Substitutions in a minibinder against tRNA-specific adenosine deaminase

The binder covers a surface of tRNA-specific adenosine deaminase from Candidatus Tremblaya phenacola that runs from the aromatic side chains of the N-terminal helix, across a loop and strand, to the end of another helix. All structures and binding effects here are computed rather than measured, and may be mistaken.

Target sequence: MWLFDRDAFWMKHAINLAERAAYKGEVPIGAVLVLNDVIVGEGWNSSIYLNDPTAHAEVLALRTAGKLIKTYRFLEAVIYVTLEPCLMCLGSIIHARVSRIIYGANDNKVGAVRYFNSLRHYTNIRQDLSFTSGVLQEECSLQLTKLFRCCRS

Starting binder, 67 residues: ETPEEEAERLEYLRRNGRMIRKLLRMYRAARAAGDTEEERFAAHWLRVTIRDYDAFATRDYDLAAAQ

Folding the sequences together gives this model.
């Protein structure tokens, strides 16, 4: 790994947010939104705490960014998330006009990126949206399986 | 560090520095207005952005991971 890897640098922030989710008893998923190389949004999974099935890391990152920069469109922004987004989160990211989605671990149960790539192959939907998978993949995957085991009372 | 890597790092510093100045203005305005929620929001984002600024300035990219 290079000493400086732009995508890994930002993914590490998302990993730290996922650790906060774990401490709060949530699934350890974190997300950050980056615009012009500055973090403008943060979120971690909060579905249990907020009693809200839509309170996923990605949705909350978009909401905090909207509050900070007073807009709901994030042209040229990049979202980093520790786990492949589900269909709901992918839809919210698409609607927010985000330009890149970068994720660490794959989600074989509810991950939606492969379905979206198939859909836009046959339709001309959001051809401008790019995906990068596998950024700090091992760390993101390990975090999902081991963070709850490290919390002992 | 190559000249190209240095140029990218300096651009990161410039962009994060501009955001720090914006956040300081937000922080000061919130304090003057007595808006404690907005003050806390700006202070949080100042901490985040200063942390990243320091990582780029010192080339110690593990600072973000340690915090």

The binder meets this surface with two helices and a C-terminal loop. Every substitution is in the binder, and each mutant is built from and compared with the current lead, initially the starting design.

E8A/F41K/A65T changes Glu8, salt-bridged to target Arg6; Phe41, resting on target Lys67 and Leu68; and Ala65, grazing target Lys12 and Asn16. Does it weaken the predicted interaction?

Prediction: Yes, greatly, and the mutant cannot be placed reliably. The lost salt bridge or a positive charge beside target Lys67 could be responsible.

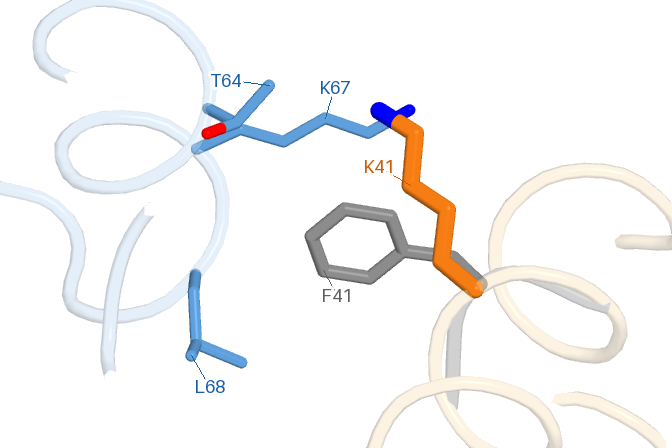
F41K overlaid on the earlier pose near target Thr64, Lys67 and Leu68, with the old side chain gray, the new one orange and target residues blue. In every panel, a dashed line is a polar contact in that particular model; the text counts only contacts that most of the models share.

Y12A/R15H/H44R replaces Tyr12, against target Phe4, Arg6 and Asp37; Arg15, touching target Asn36 and salt-bridged to Asp37; and His44, hydrogen-bonded to target Glu42. Is it true that predicted binding is unaffected?

Prediction: No, it drops sharply, with no dependable pose. Alanine offers little packing surface and histidine is mostly uncharged, so both may loosen the first helix's hold.

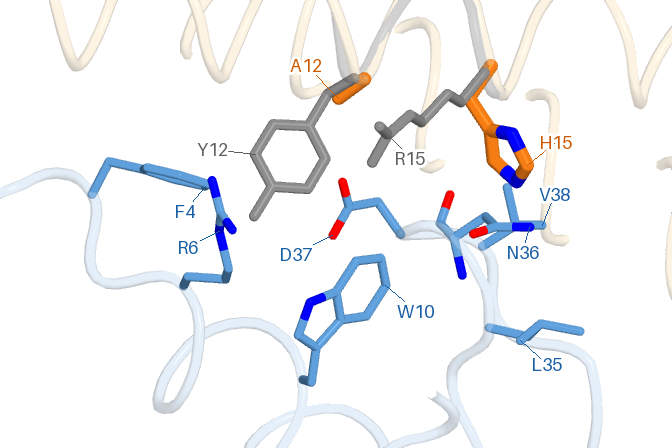
R15H and Y12A overlaid on the earlier pose, near target Phe4, Arg6 and Asp37.

E8Q/N16R/A64V alters Glu8, the partner of target Arg6; Asn16, hydrogen-bonded to the backbone of target Asp37; and loop residue Ala64, against target Phe9 and His13. Does it improve predicted binding?

Prediction: No, it binds worse, and its position is uncertain. Glutamine cannot form a salt bridge, and arginine may be too long for the backbone hydrogen bond.

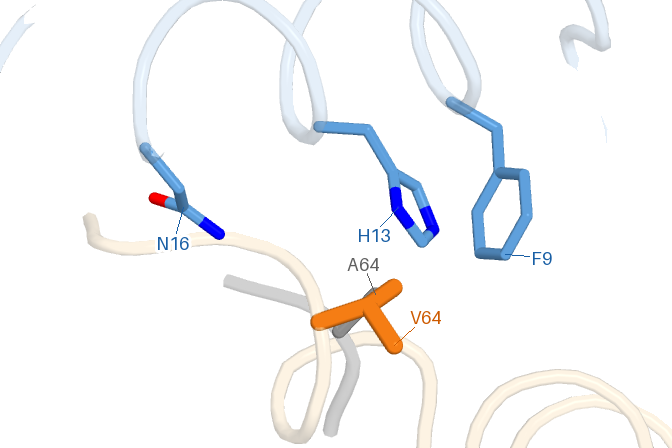
A64V beside target Phe9, His13 and Asn16.

W45N/F56I/A65Q replaces Trp45, lying across target Ile39 to Glu42 and Leu68; Phe56, against target Phe4, Phe9 and Trp10; and the peripheral Ala65. Does predicted binding go down?

Prediction: Yes, it goes down, and no trustworthy complex emerges. Removing two aromatic rings from the second helix probably sacrifices nonpolar packing.

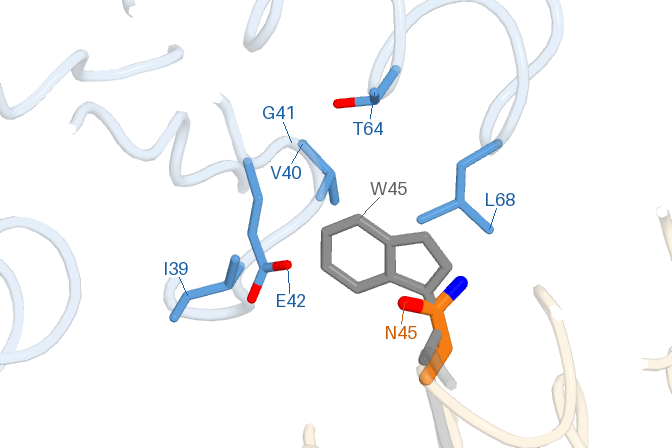
W45N overlaid on the earlier pose, near target Ile39 to Glu42 and Leu68.

A55F enlarges Ala55, which touches target Phe9. Does it do anything to predicted binding?

Prediction: Yes, it weakens it. Without a reliable pose, the cause is unclear, but placing one ring near another evidently guarantees no gain.

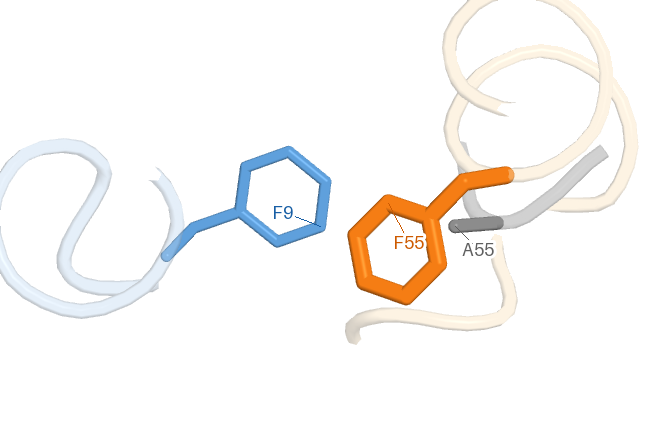
A55F beside target Phe9.

Y12W/F41M/F56N changes Tyr12, hydrogen-bonded to target Arg6; Phe41, on target Lys67 and Leu68; and Phe56, among the target's N-terminal aromatics. Does it weaken the predicted interaction?

Prediction: Yes, severely, leaving the docking unresolved. Polar asparagine seems a poor match for target Phe9 and Trp10, though the other substitutions may contribute.

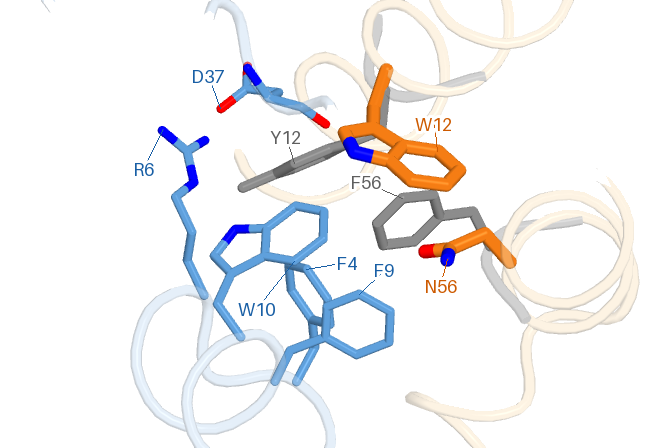
Y12W and F56N overlaid on the earlier pose, near target Phe4, Arg6, Phe9 and Trp10.

R51Y replaces Arg51, which hydrogen-bonds to target His13. Is it true that predicted binding stays unchanged?

Prediction: No, it falls steeply, and the binder has no clear placement. A rigid ring may be unable to reproduce arginine's flexible, polar reach.

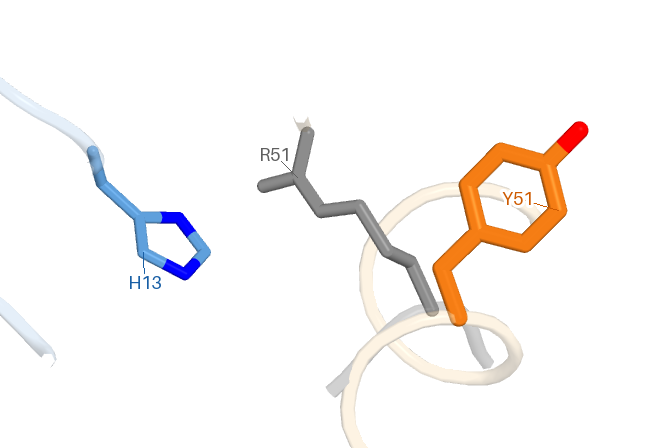
R51Y overlaid on the earlier pose beside target His13.

E5M/H44Y/R51Y changes Glu5, against target Trp2, along with His44 and Arg51, hydrogen-bonded to target Glu42 and His13 respectively. Is this mutant expected to bind better?

Prediction: No, it binds worse, in an uncertain pose. R51Y is unfavorable alone and could account for the loss, so little can be concluded about the other two.

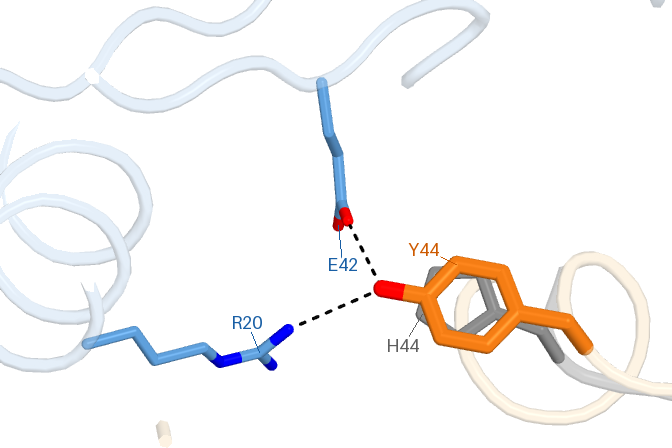
H44Y near target Arg20 and Glu42.

M19I/F56L/Y61M alters Met19, on target Val38, and Phe56 and Tyr61, which both touch target Phe4 and Phe9. Does predicted binding go down?

Prediction: Yes, a long way, and no convincing arrangement is found. All the replacements are hydrophobic, suggesting that shape matters as well as nonpolar character.

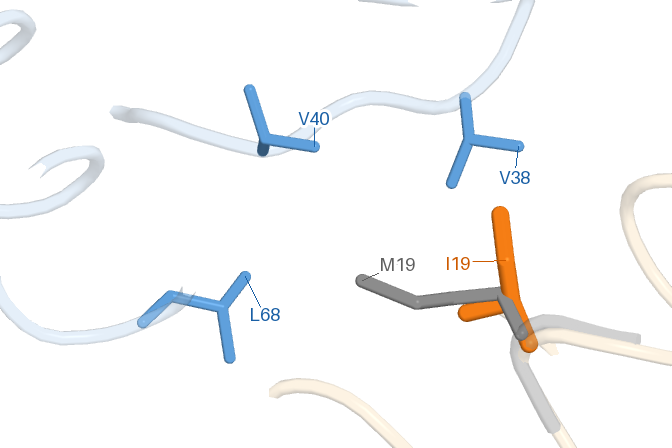
M19I overlaid on the earlier pose near target Val38, Val40 and Leu68.

Y12H/D52E/A55N changes Tyr12, against target Phe4, Arg6 and Asp37; Asp52, touching target Phe9 and hydrogen-bonded to His13; and Ala55, also on Phe9. Does it affect predicted binding at all?

Prediction: Yes, it weakens it greatly, and the pose is in doubt. A longer acid and a new amide may both sit poorly against target Phe9.

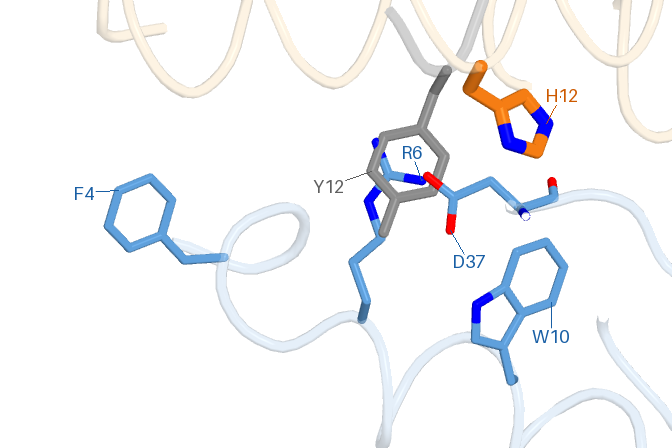
Y12H near target Phe4, Arg6, Trp10 and Asp37.

N16L/A55Q/A64L replaces Asn16, bonded to the backbone of target Asp37, and Ala55 and Ala64, both against target Phe9. Does it weaken the predicted interaction?

Prediction: Yes, by a wide margin, with no credible pose. Leucine's side chain cannot hydrogen-bond, which offers one explanation among several.

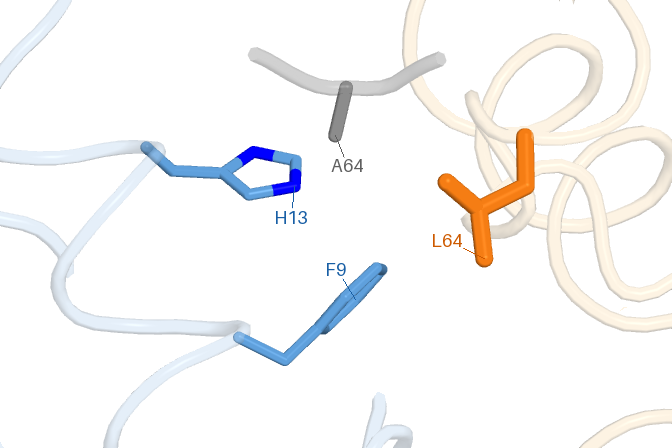
A64L overlaid on the earlier pose beside target Phe9 and His13.

R15Y replaces Arg15, which touches target Asn36 and forms a salt bridge with Asp37. Is it true that predicted binding is unaffected?

Prediction: No, it drops heavily, and the binder's position becomes unreliable. This single substitution suggests that target Asp37 needs a positively charged partner.

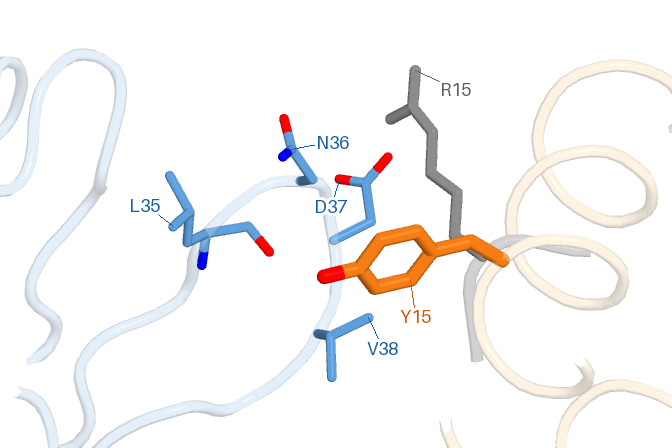
R15Y overlaid on the earlier pose near target Leu35 to Val38.

D52N swaps an acid for an amide at Asp52, which contacts target Phe9 and hydrogen-bonds to His13. Does it improve predicted binding?

Prediction: Yes, binding goes up greatly, and this mutant becomes the current lead. Asn52 still touches target Phe9 but lacks the hydrogen bond, so the contacts alone do not explain the gain. A neutral amide probably costs less to bury beside an aromatic ring than a carboxylate does.

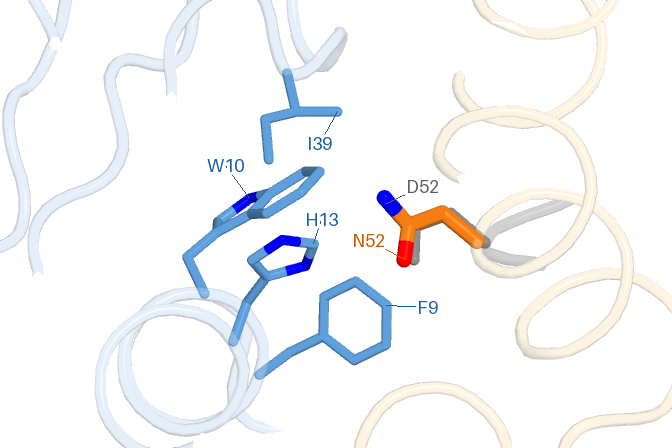
D52N among target Phe9, Trp10, His13 and Ile39.

W45I replaces Trp45, which spans the target strand from Ile39 to Glu42 and reaches Leu68. Does predicted binding go down?

Prediction: Yes, drastically, and no stable placement emerges. Compact, branched isoleucine probably cannot cover the shallow surface around target Gly41 as a flat ring does.

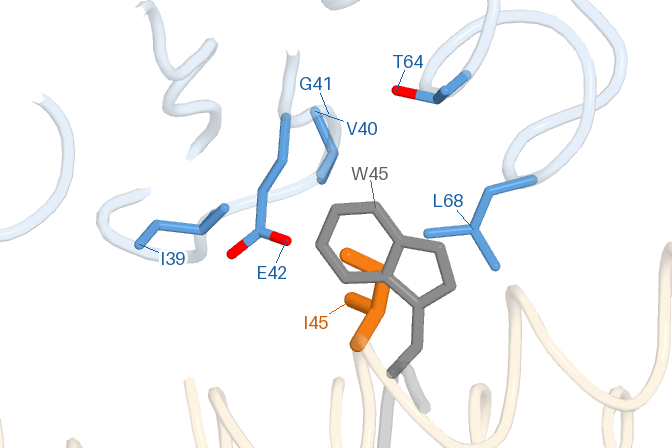
W45I near target Ile39 to Glu42, Thr64 and Leu68.

R15K exchanges the basic side chain at Arg15, which contacts target Asn36 and Asp37. Does it do anything to predicted binding?

Prediction: Yes, it strengthens it, and R15K joins D52N in the current lead. Lys15 keeps the salt bridge and now packs against target Asp37 instead of Asn36. Unlike tyrosine it preserves the charge, and its smaller tip may fit better than arginine's.

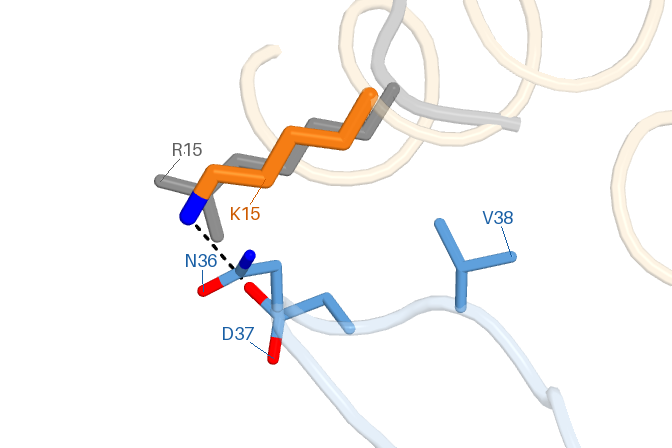
R15K beside target Asn36, Asp37 and Val38.

Y12L/W45F/R59F changes Tyr12, now against target Arg6, Trp10 and Asp37; Trp45, on the target strand and Leu68; and Arg59, which has no lasting target contact. Does it weaken the predicted interaction?

Prediction: No, the interaction tightens, and all three substitutions enter the current lead. Leu12 touches only target Asp37, Phe45 covers target Val40 to Glu42 and Leu68, and Phe59 makes no consistent contact. Binder Phe41 gains target Thr64 and binder Asn52 regains the hydrogen bond to His13, while some packing elsewhere is lost. The smaller ring may let the helix settle closer, but no substitution can be credited individually.

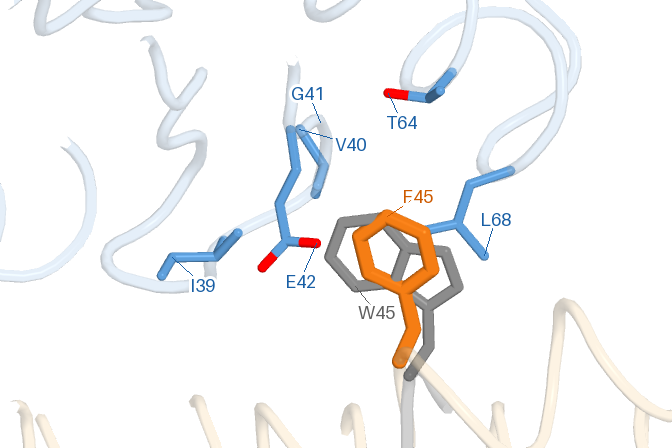
W45F near target Ile39 to Glu42, Thr64 and Leu68.

A55Y enlarges Ala55, still against target Phe9. Is it true that predicted binding is unaffected?

Prediction: Yes, essentially, so the current lead stays. Tyr55 reaches target Phe4 as well as Phe9, while binder Met19 loses target Leu68, and these effects may cancel. A ring is tolerated here, so the earlier A55F loss may depend on the surrounding sequence rather than on bulk alone.

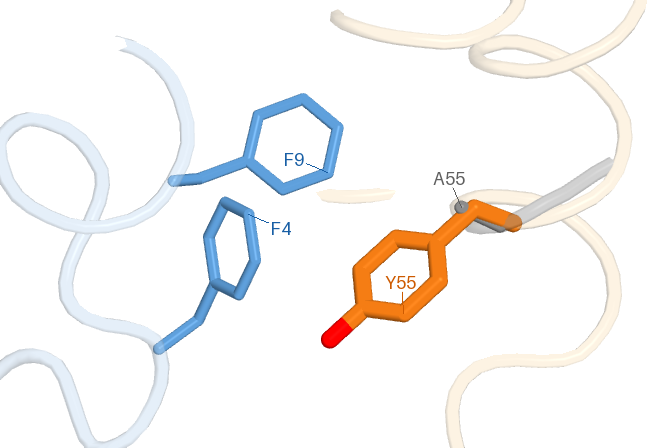
A55Y beside target Phe4 and Phe9.

R9V/N16I/E38D changes Arg9, which makes no regular target contact; Asn16, hydrogen-bonded to the backbone of target Asp37; and Glu38, brushing target Lys67 and Lys70. Does it improve predicted binding?

Prediction: No, it binds far worse. Binder Asp38 gains a salt bridge to target Lys67, but Ile16 only skims target Asp37 and Val38, and Val9 makes no contact that holds. Binder Asn52 also loses its bond to target His13. The missing backbone hydrogen bond is a plausible cause, since every mutant replacing Asn16 fares worse, though none isolates it.

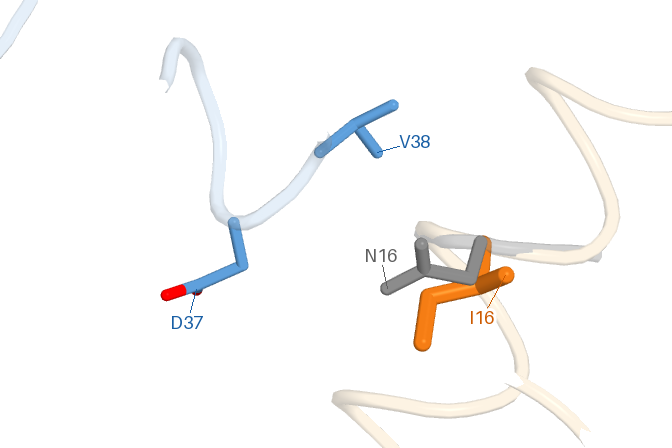
N16I beside target Asp37 and Val38.

K15S/F41Y/F56Q replaces Lys15, salt-bridged to target Asp37; Phe41, on target Thr64, Lys67 and Leu68; and Phe56, on target Phe9 and Trp10. Does predicted binding go down?

Prediction: Yes, sharply, and the complex cannot be modelled with confidence. Serine removes the charge and glutamine removes a ring, either of which could explain the loss.

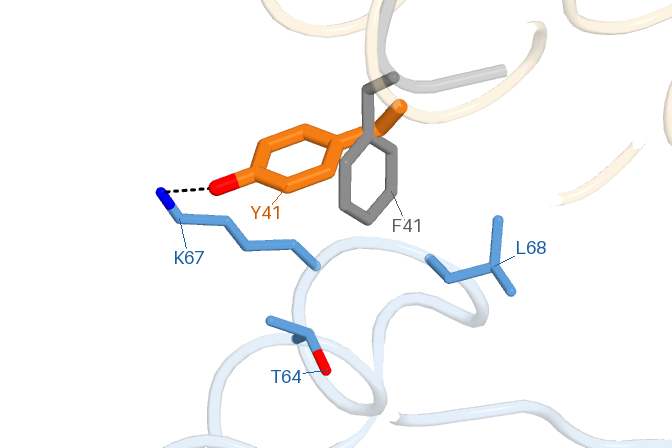
F41Y overlaid on the earlier pose near target Thr64, Lys67 and Leu68.

The best design overall carries Y12L/R15K/W45F/D52N/R59F. It is predicted to bind far better than the start, with a confidently modelled interface.

Final sequence: ETPEEEAERLELLRKNGRMIRKLLRMYRAARAAGDTEEERFAAHFLRVTIRNYDAFATFDYDLAAAQ

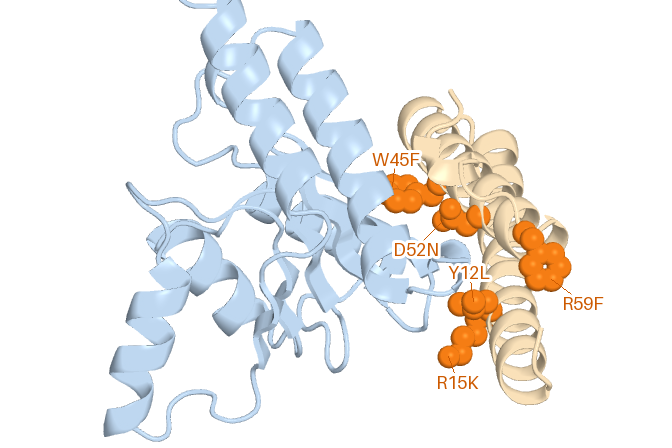
The final complex, with the target pale blue, the binder pale orange and side chains that differ from the start as orange spheres.

The predictions favor a positive charge at binder position 15, preferably lysine, facing target Asp37; a flat aromatic ring at 45 over the target strand and Leu68; and neutral asparagine at 52 beside target Phe9 and His13. Arginine is preferred to tyrosine at 51, and enlarging Ala55 brings no predicted gain.

On weaker evidence from combined substitutions, they favor keeping binder Asn16 for its backbone hydrogen bond, Glu8 opposite target Arg6, Phe41 on target Leu68, and Phe56 on target Phe9 and Trp10, while leucine is acceptable at 12. They argue against removing the charge at 15, placing an acid at 52, or trading the rings at 45 and 56 for polar or branched side chains.